# Nanobody mutations against a Streptomycetaceae LysR family regulator

Target, a LysR family transcriptional regulator, possibly one domain of it: MQKVSRTKNCLSRLRHLLQLPGHRNLSAAAASLDVKPGTLSHQLRCLETTVKFTLITHTNPLTSTSAGARFLAEAQLLIGLLDEMEPFTGPVPTTPPLDK

Starting nanobody: EVQLVESGGGLVQPGGSLRLSCAASGFNIVYHPVAWFRQAPGKEREGVSGINLVLGSTYYADSVKGRFTISSDNAKNTVYLQMNSLRPEDTAVYYCARDRGFRGDLLNEANYAYWGKGTLVTVSS

In silico complex, binder last:
Amino acid sequence: MQKVSRTKNCLSRLRHLLQLPGHRNLSAAAASLDVKPGTLSHQLRCLETTVKFTLITHTNPLTSTSAGARFLAEAQLLIGLLDEMEPFTGPVPTTPPLDK
Amino acid sequence: EVQLVESGGGLVQPGGSLRLSCAASGFNIVYHPVAWFRQAPGKEREGVSGINLVLGSTYYADSVKGRFTISSDNAKNTVYLQMNSLRPEDTAVYYCARDRGFRGDLLNEANYAYWGKGTLVTVSS
Repeated sequence: MQKVSRTKNCLSRLRHLLQLPGHRNLSAAAASLDVKPGTLSHQLRCLETTVKFTLITHTNPLTSTSAGARFLAEAQLLIGLLDEMEPFTGPVPTTPPLDK
Repeated sequence: EVQLVESGGGLVQPGGSLRLSCAASGFNIVYHPVAWFRQAPGKEREGVSGINLVLGSTYYADSVKGRFTISSDNAKNTVYLQMNSLRPEDTAVYYCARDRGFRGDLLNEANYAYWGKGTLVTVSS
């Protein structure tokens, strides 16, 4: 199994990937993300090459593929959890740690 | 700070329509499933509709299928519930909620940790 975590800028690429569904096309997604369309297209192709299946169907609007659904769900969970970690990058709290 | 603010509730006649809005802040609706719940007087809160934008998944309670449509405007970080063909039994306080970071049934209240204060919908002649 290939490791996405070892690709260049993997978190940034995952963040861009997760934003693609719902836009009418890659150009609209790129404008929304303030990224060049060629860069976004390259990032998507690199991710799809790494995982060896397509992740996004180029319909209007863009949609997630069924083949990529598990990967996309895991990436969504990862990025969502990372967003919540920002409160933990400050001073160490004195409260007990969260239970499992 | 995660916040969810509902709006668009009101009084409407049976057969009418309303559109509810859930303005989210402190998180991105693309990365977290969002759902609508409702609680009628004297009843338990129940799931109405949920959305996962990455997977393109939408879910509806059987009682609202074909009448309600969940959607979003990702640029405004806002989720909508279009309610058509309203019935008196749709009268309730409607809440939007964000998932707790645990994947499961999109209409199961236990999977949601952040709640708005709700908006009242009254369907009465």

The site was mostly helical, combining the target's Leu18 and Gln19 with the stretch from Ala69 to Glu84. The binder's CDR1 lay against Leu18, Gln19 and Ile79, CDR2 against Ala69, Leu72 and Gln76, and CDR3 against Gln76, Leu77 and Glu84. Numbering is sequential along each chain and follows no antibody scheme. All structures and binding effects here were predicted by computation, not measured.

## 1. Y31T, R98Q, G101F and R103V

With Y31T, R98Q, G101F and R103V, predicted binding weakened sharply, and no reliable pose emerged. The binder's Tyr31 had packed against Leu18, Ile79 and Asp83 and hydrogen-bonded to Gln19. Its Arg98 had formed a salt bridge with Glu84, and Arg103 a hydrogen bond with Gln76. No single mutation could be blamed.

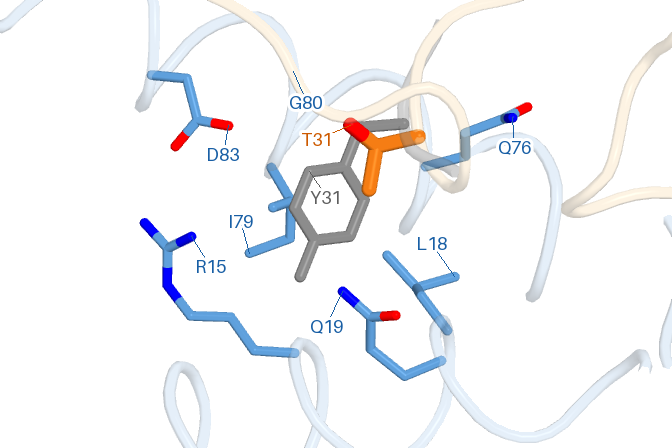
Y31T overlaid on the earlier pose near Leu18, Gln19 and Ile79, with the old side chain gray, the new one orange and target residues blue. These views use one predicted model apiece and draw its polar contacts as dashes; the discussion ignores those that don't recur across predictions.

## 2. Y31Q

In the Y31Q variant, predicted recognition was far poorer than in the starting design, and the placement was uncertain. Glutamine can still hydrogen-bond, so the loss probably reflected the missing ring against the target's Leu18 and Ile79.

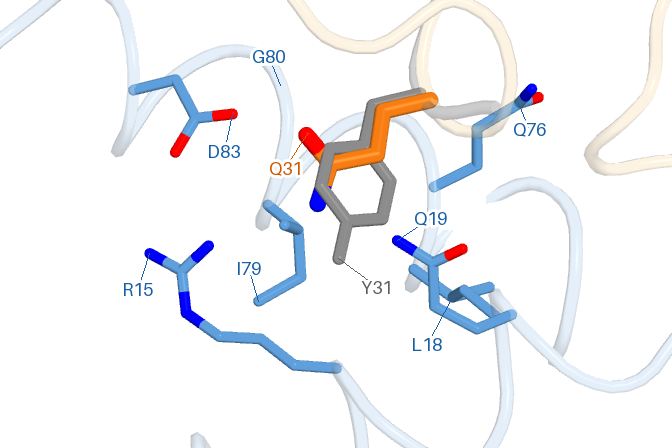
Y31Q overlaid on the earlier pose near the target's Leu18, Gln19 and Ile79.

## 3. G101P

Between the starting design and the G101P variant, the better predicted binder was the starting design. The binder's Gly101 had only grazed Leu77, whereas proline rested on Gly80, Leu81 and Glu84. Despite this and other gains, the binder's Val30 lost its backbone hydrogen bond to Gln76 and Leu55 left Ala69, which may have cost more.

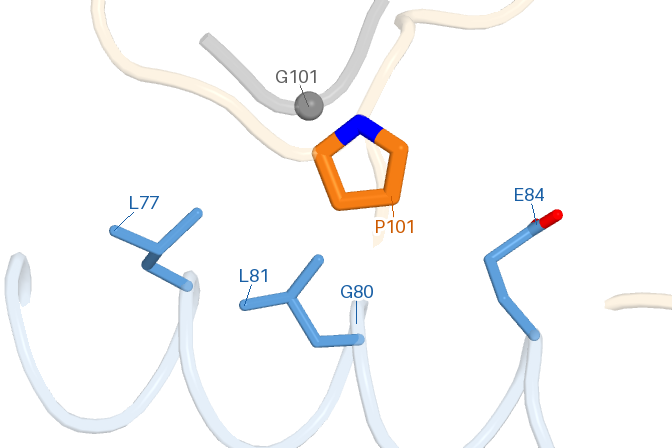
G101P with the target's Leu77, Gly80, Leu81 and Glu84.

## 4. N52H

The predicted affinity with N52H fell far below that of the starting design, without a credible pose. The binder's Asn52 had hydrogen-bonded to Gln76, and a bulkier ring may not have matched the amide's geometry.

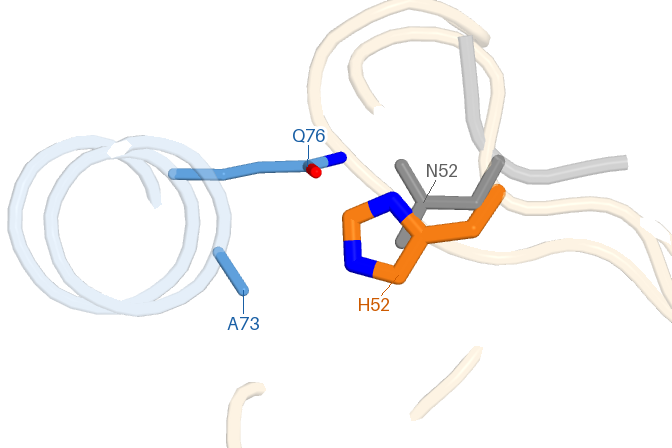
N52H with the target's Ala73 and Gln76.

## 5. Y31F and H32F

With Y31F and H32F, modelled binding dropped steeply and the pose became uncertain. The pair removed the hydroxyl from the binder's Tyr31, which had bonded to Gln19, and put a nonpolar ring in place of His32, against Gly80. Their effects could not be separated here.

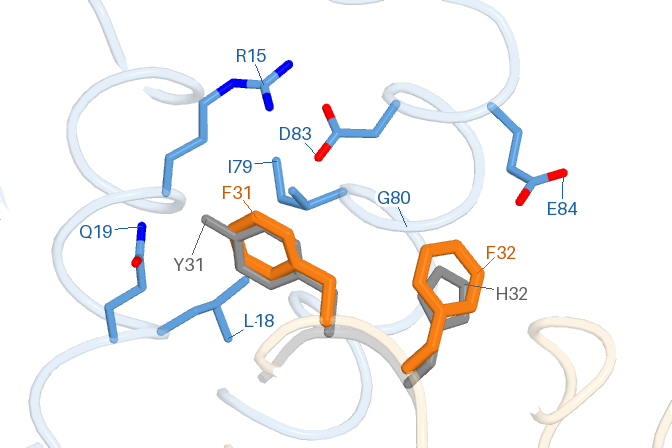
Y31F and H32F with the target's Leu18, Gln19, Gly80 and Asp83.

## 6. Y31F, L55F, G101P and F102G

In the variant combining Y31F, L55F, G101P and F102G, predicted recognition improved over the starting design. The binder's Phe31 packed against Arg15, Leu18, Gln19 and Ile79, while Phe55 extended leucine's contact with Ala69 to Leu72 and Ala73. Pro101 again covered Gly80, Leu81 and Glu84, Gly102 brushed Leu77, and His32 gained a hydrogen bond to Asp83.

Broader nonpolar packing may have helped, although no mutation earned individual credit, and G101P alone had been unfavorable. All four were carried forward.

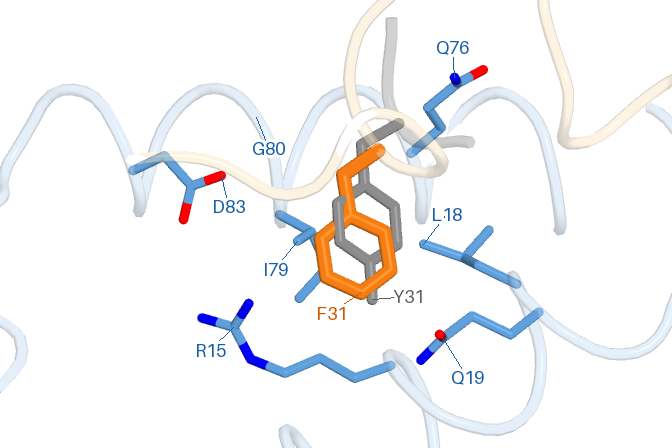
Y31F with the target's Arg15, Leu18, Gln19 and Ile79.

## 7. N52D and F55Y

Between the best design so far and the variant with N52D and F55Y, predictions strongly favored the former. The variant had no dependable pose. At the binder's position 52, aspartate added charge and removed a hydrogen-bond donor beside Gln76, while Tyr55 brought a hydroxyl to a nonpolar patch. Either could have been costly.

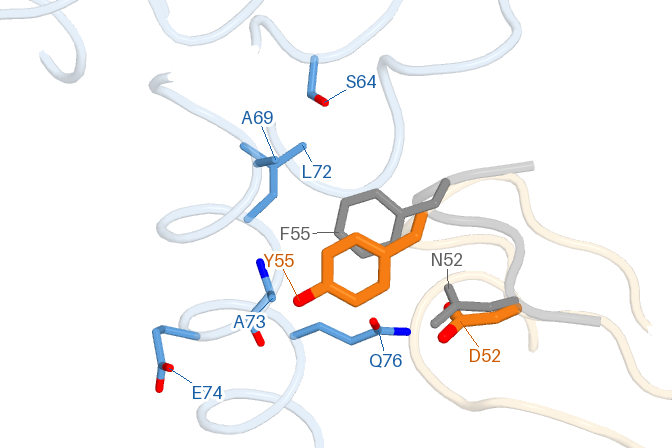
F55Y and N52D overlaid on the earlier pose near the target's Ala69, Leu72, Ala73 and Gln76.

## 8. H32F

The computed affinity with H32F trailed far behind that of the best design so far, and the pose was unreliable. The binder's His32 had touched Gly80 and hydrogen-bonded to Asp83, a side-chain bond that phenylalanine cannot make. In hindsight, H32F may also have accounted for variant 5.

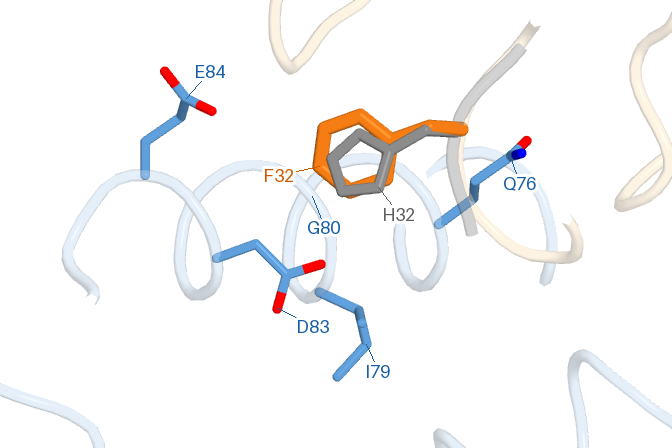
H32F overlaid on the earlier pose near the target's Gly80 and Asp83.

## 9. V30I and R98V

With V30I and R98V, predicted binding weakened greatly, leaving no trustworthy pose. The binder's position 30 grew larger against Gln19, and position 98 lost the charge that had paired with Glu84. The missing salt bridge was a plausible cause, but was not tested alone.

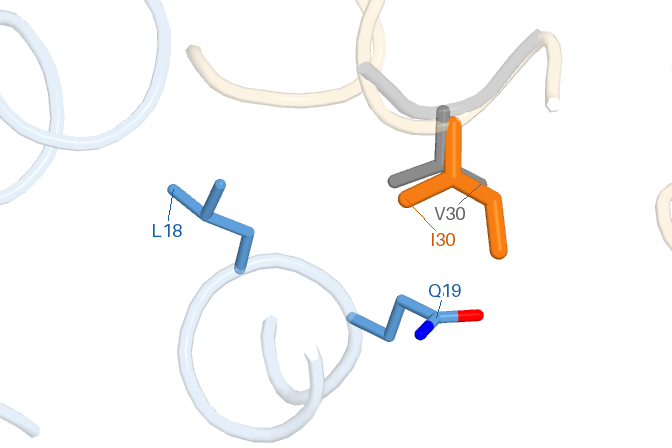
V30I overlaid on the earlier pose near the target's Leu18 and Gln19.

## 10. N28Q

In the N28Q variant, modelled recognition was poorer than in the best design so far. The binder's Asn28 had lightly touched Gln19, and the longer glutamine made no consistent contact. So small a change did not fully explain the loss.

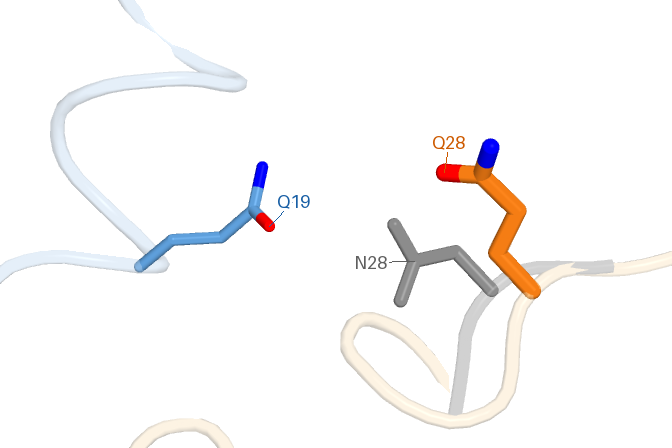
N28Q with the target's Gln19.

## 11. F31I, H32Q, P33T and Y114K

Set against the variant with F31I, H32Q, P33T and Y114K, the best design so far was much the better predicted binder. The variant could not be placed reliably. It replaced three consecutive CDR1 residues, including the ring on Leu18 and Ile79, along with the binder's Tyr114, which had hydrogen-bonded to Glu84. The cause remained unresolved.

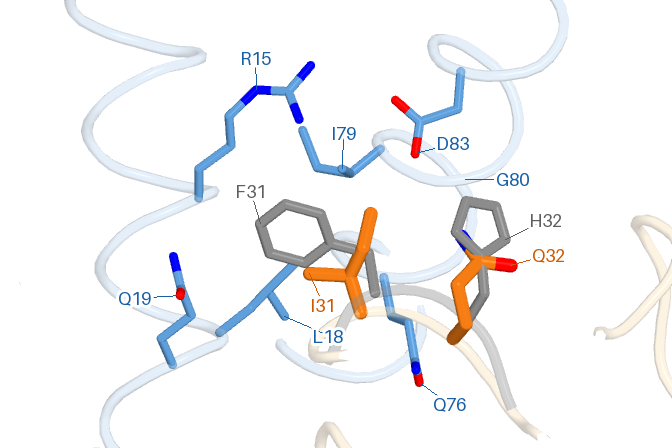
F31I and H32Q overlaid on the earlier pose near the target's Leu18, Ile79 and Asp83.

## 12. N28S, F31Y, L53I and F55T

The predicted affinity with N28S, F31Y, L53I and F55T roughly equaled that of the best design so far. The binder's Tyr31 kept phenylalanine's packing and added hydrogen bonds to Gln19 and the Arg15 backbone. Thr55 retained only Ala73, Ile53 lost a faint contact with Pro21, and Ser28 still grazed Gln19. Gains and losses may have canceled, and none of these mutations was kept.

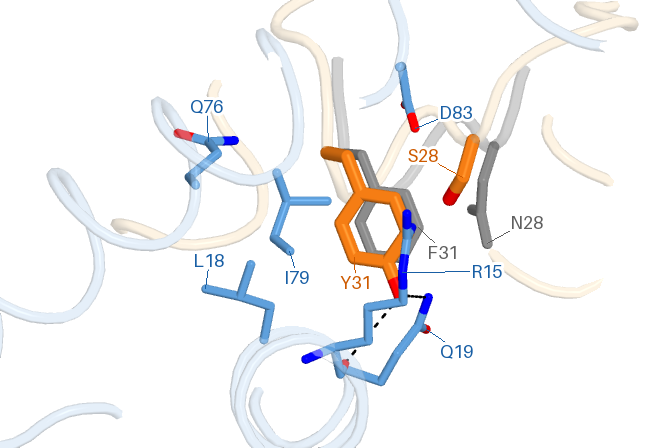
F31Y and N28S with the target's Arg15, Leu18, Gln19 and Ile79.

## 13. V34I and D99A

With V34I and D99A, predicted binding improved, and both were carried forward. Neither binder position touched the target consistently before or after, so contacts offered no explanation. An indirect effect on loop shape was possible.

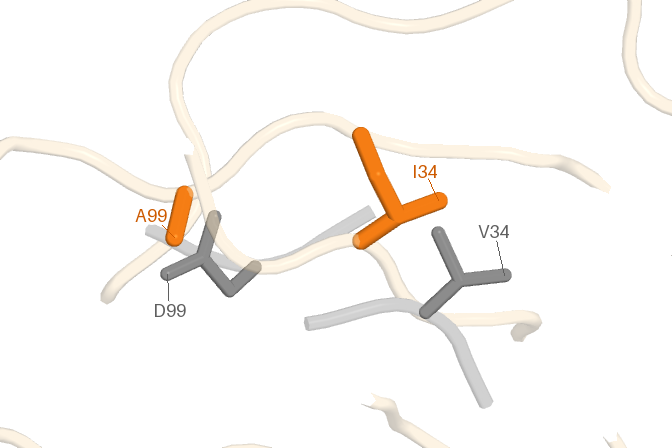
V34I and D99A, with no target residue close enough to be drawn.

## 14. G56L

In the G56L variant, computed recognition improved over the best design so far, and the mutation was kept. The binder's Gly56 had made no stable contact, but leucine reached Pro21 and Gly22 in a target loop, probably adding useful nonpolar packing. The pose also shifted, with the binder's Val54 leaving Leu72 and regaining a backbone hydrogen bond to Ser64.

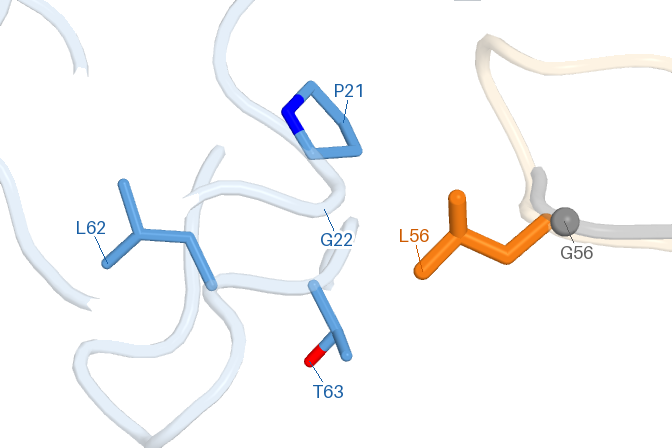
G56L with the target's Pro21, Gly22, Leu62 and Thr63.

## 15. V30Q

Between the best design so far and the V30Q variant, the better predicted binder was the former, by a wide margin. The binder's Gln30 still packed against Gln19 and now bonded to its backbone. However, Val30's backbone bond to Gln76 and Val54's to Ser64 both disappeared. Although Phe31 picked up a bond to Gln76, the longer side chain may have unsettled the fit.

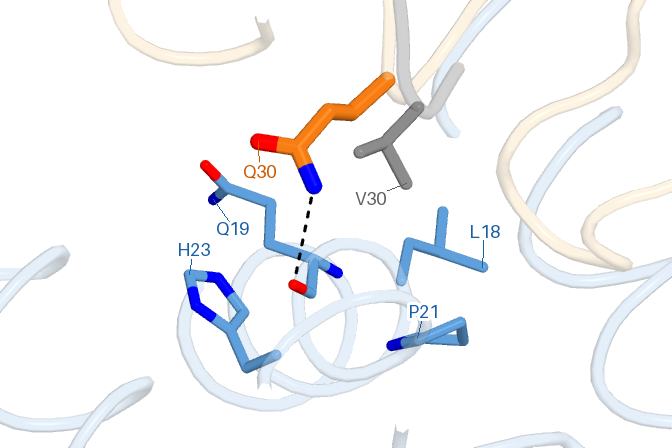
V30Q with the target's Leu18, Gln19, Pro21 and His23.

## 16. F31L and Y114H

The modelled affinity with F31L and Y114H trailed that of the best design so far. The binder's His114 preserved tyrosine's contacts with Glu84, while Leu31 held Leu18 and Gln19 but lost Arg15 and Ile79. The backbone bonds from Val30 and Val54 also vanished. The smaller side chain at 31 seemed the likelier cause.

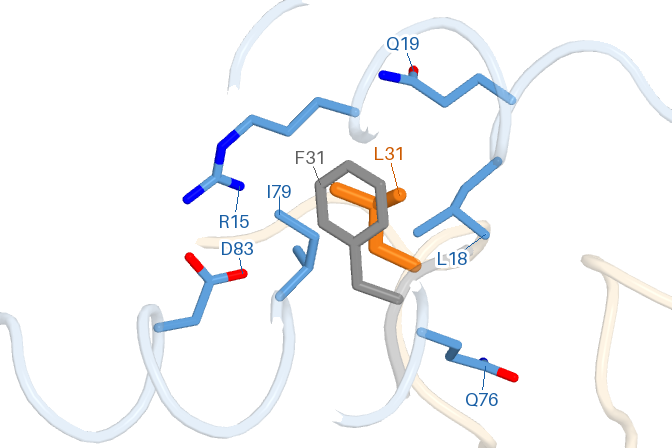
F31L with the target's Arg15, Leu18, Gln19 and Ile79.

## 17. F31S and R103H

With F31S and R103H, predicted binding fell sharply. The binder's Ser31 only skimmed Gln76, Ile79 and Asp83, giving up the ring's packing. Arg103 had by then formed a salt bridge with Glu74, whereas histidine merely rested on Ala73. Both losses could have mattered.

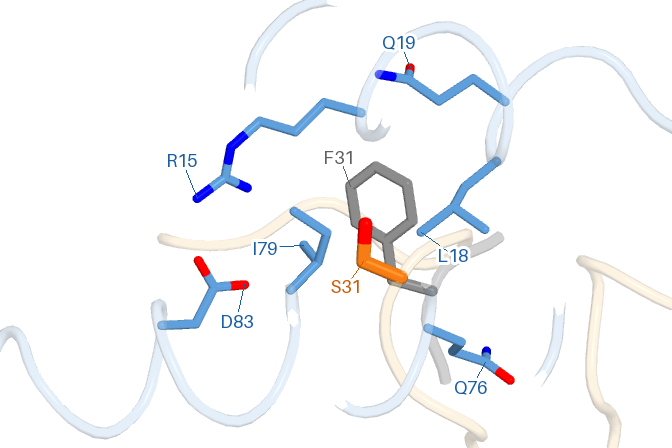
F31S with the target's Leu18, Gln76, Ile79 and Asp83.

## 18. F31Y and Y114E

In the variant with F31Y and Y114E, predicted recognition was poorer than in the best design so far. The binder's Tyr31 again kept the packing and added hydrogen bonds, but Glu114 lost contact with Glu84. Repulsion between the two glutamates was a plausible explanation.

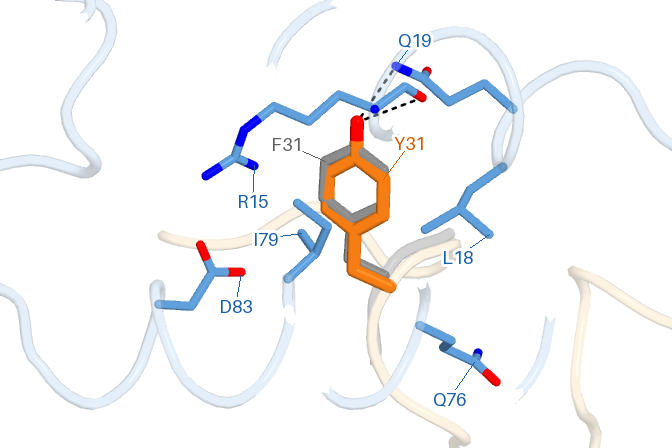
F31Y with the target's Arg15, Leu18, Gln19 and Ile79.

## 19. V54D

Compared with the V54D variant, the best design so far was expected to bind far better. The variant had no convincing pose. The binder's Val54 had packed against Leu18 and Gln76, where burying a carboxylate would probably be costly.

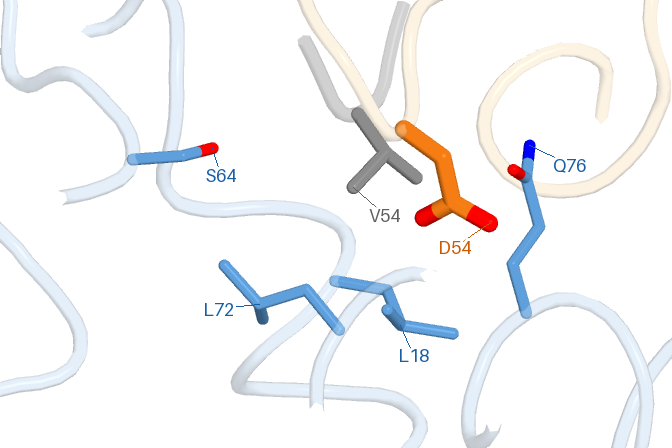
V54D overlaid on the earlier pose near the target's Leu18, Ser64, Leu72 and Gln76.

## The design and its site

Variant 14 was the best overall, carrying Y31F, V34I, L55F, G56L, D99A, G101P and F102G. It had a confidently modelled interface and was predicted to bind far better than the starting design.

Final sequence: EVQLVESGGGLVQPGGSLRLSCAASGFNIVFHPIAWFRQAPGKEREGVSGINLVFLSTYYADSVKGRFTISSDNAKNTVYLQMNSLRPEDTAVYYCARARPGRGDLLNEANYAYWGKGTLVTVSS

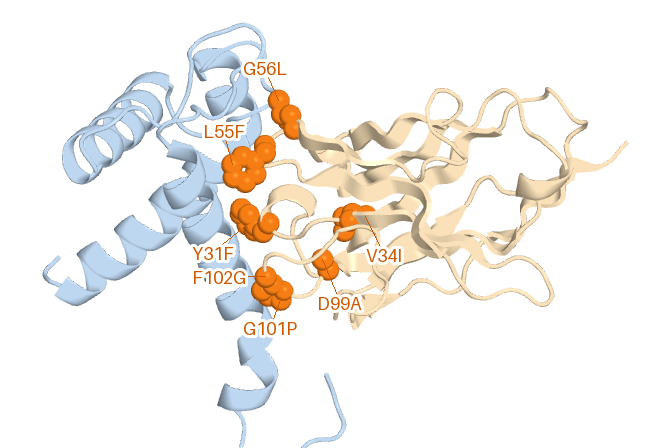
The final complex, with the target pale blue, the binder pale orange and side chains differing from the start as orange spheres.

The predictions favored an aromatic ring, phenylalanine or tyrosine, at binder position 31, against the target's Leu18 and Ile79. They favored valines at 30 and 54, whose backbones bonded to Gln76 and Ser64, and leucine at 56 to reach Pro21 and Gly22. Phe55 and Pro101 added packing, but succeeded only within a combination.

The favored polar contacts paired the binder's Asn52 with Gln76, His32 with Asp83, Arg98 and Tyr114 with Glu84, and Arg103 with Glu74, although the last three binder residues were never changed alone. The predictions argued against nonaromatic residues at 31, glutamine at 28 or 30, phenylalanine at 32, histidine at 52, aspartate at 54 and, less certainly, an acid facing Glu84.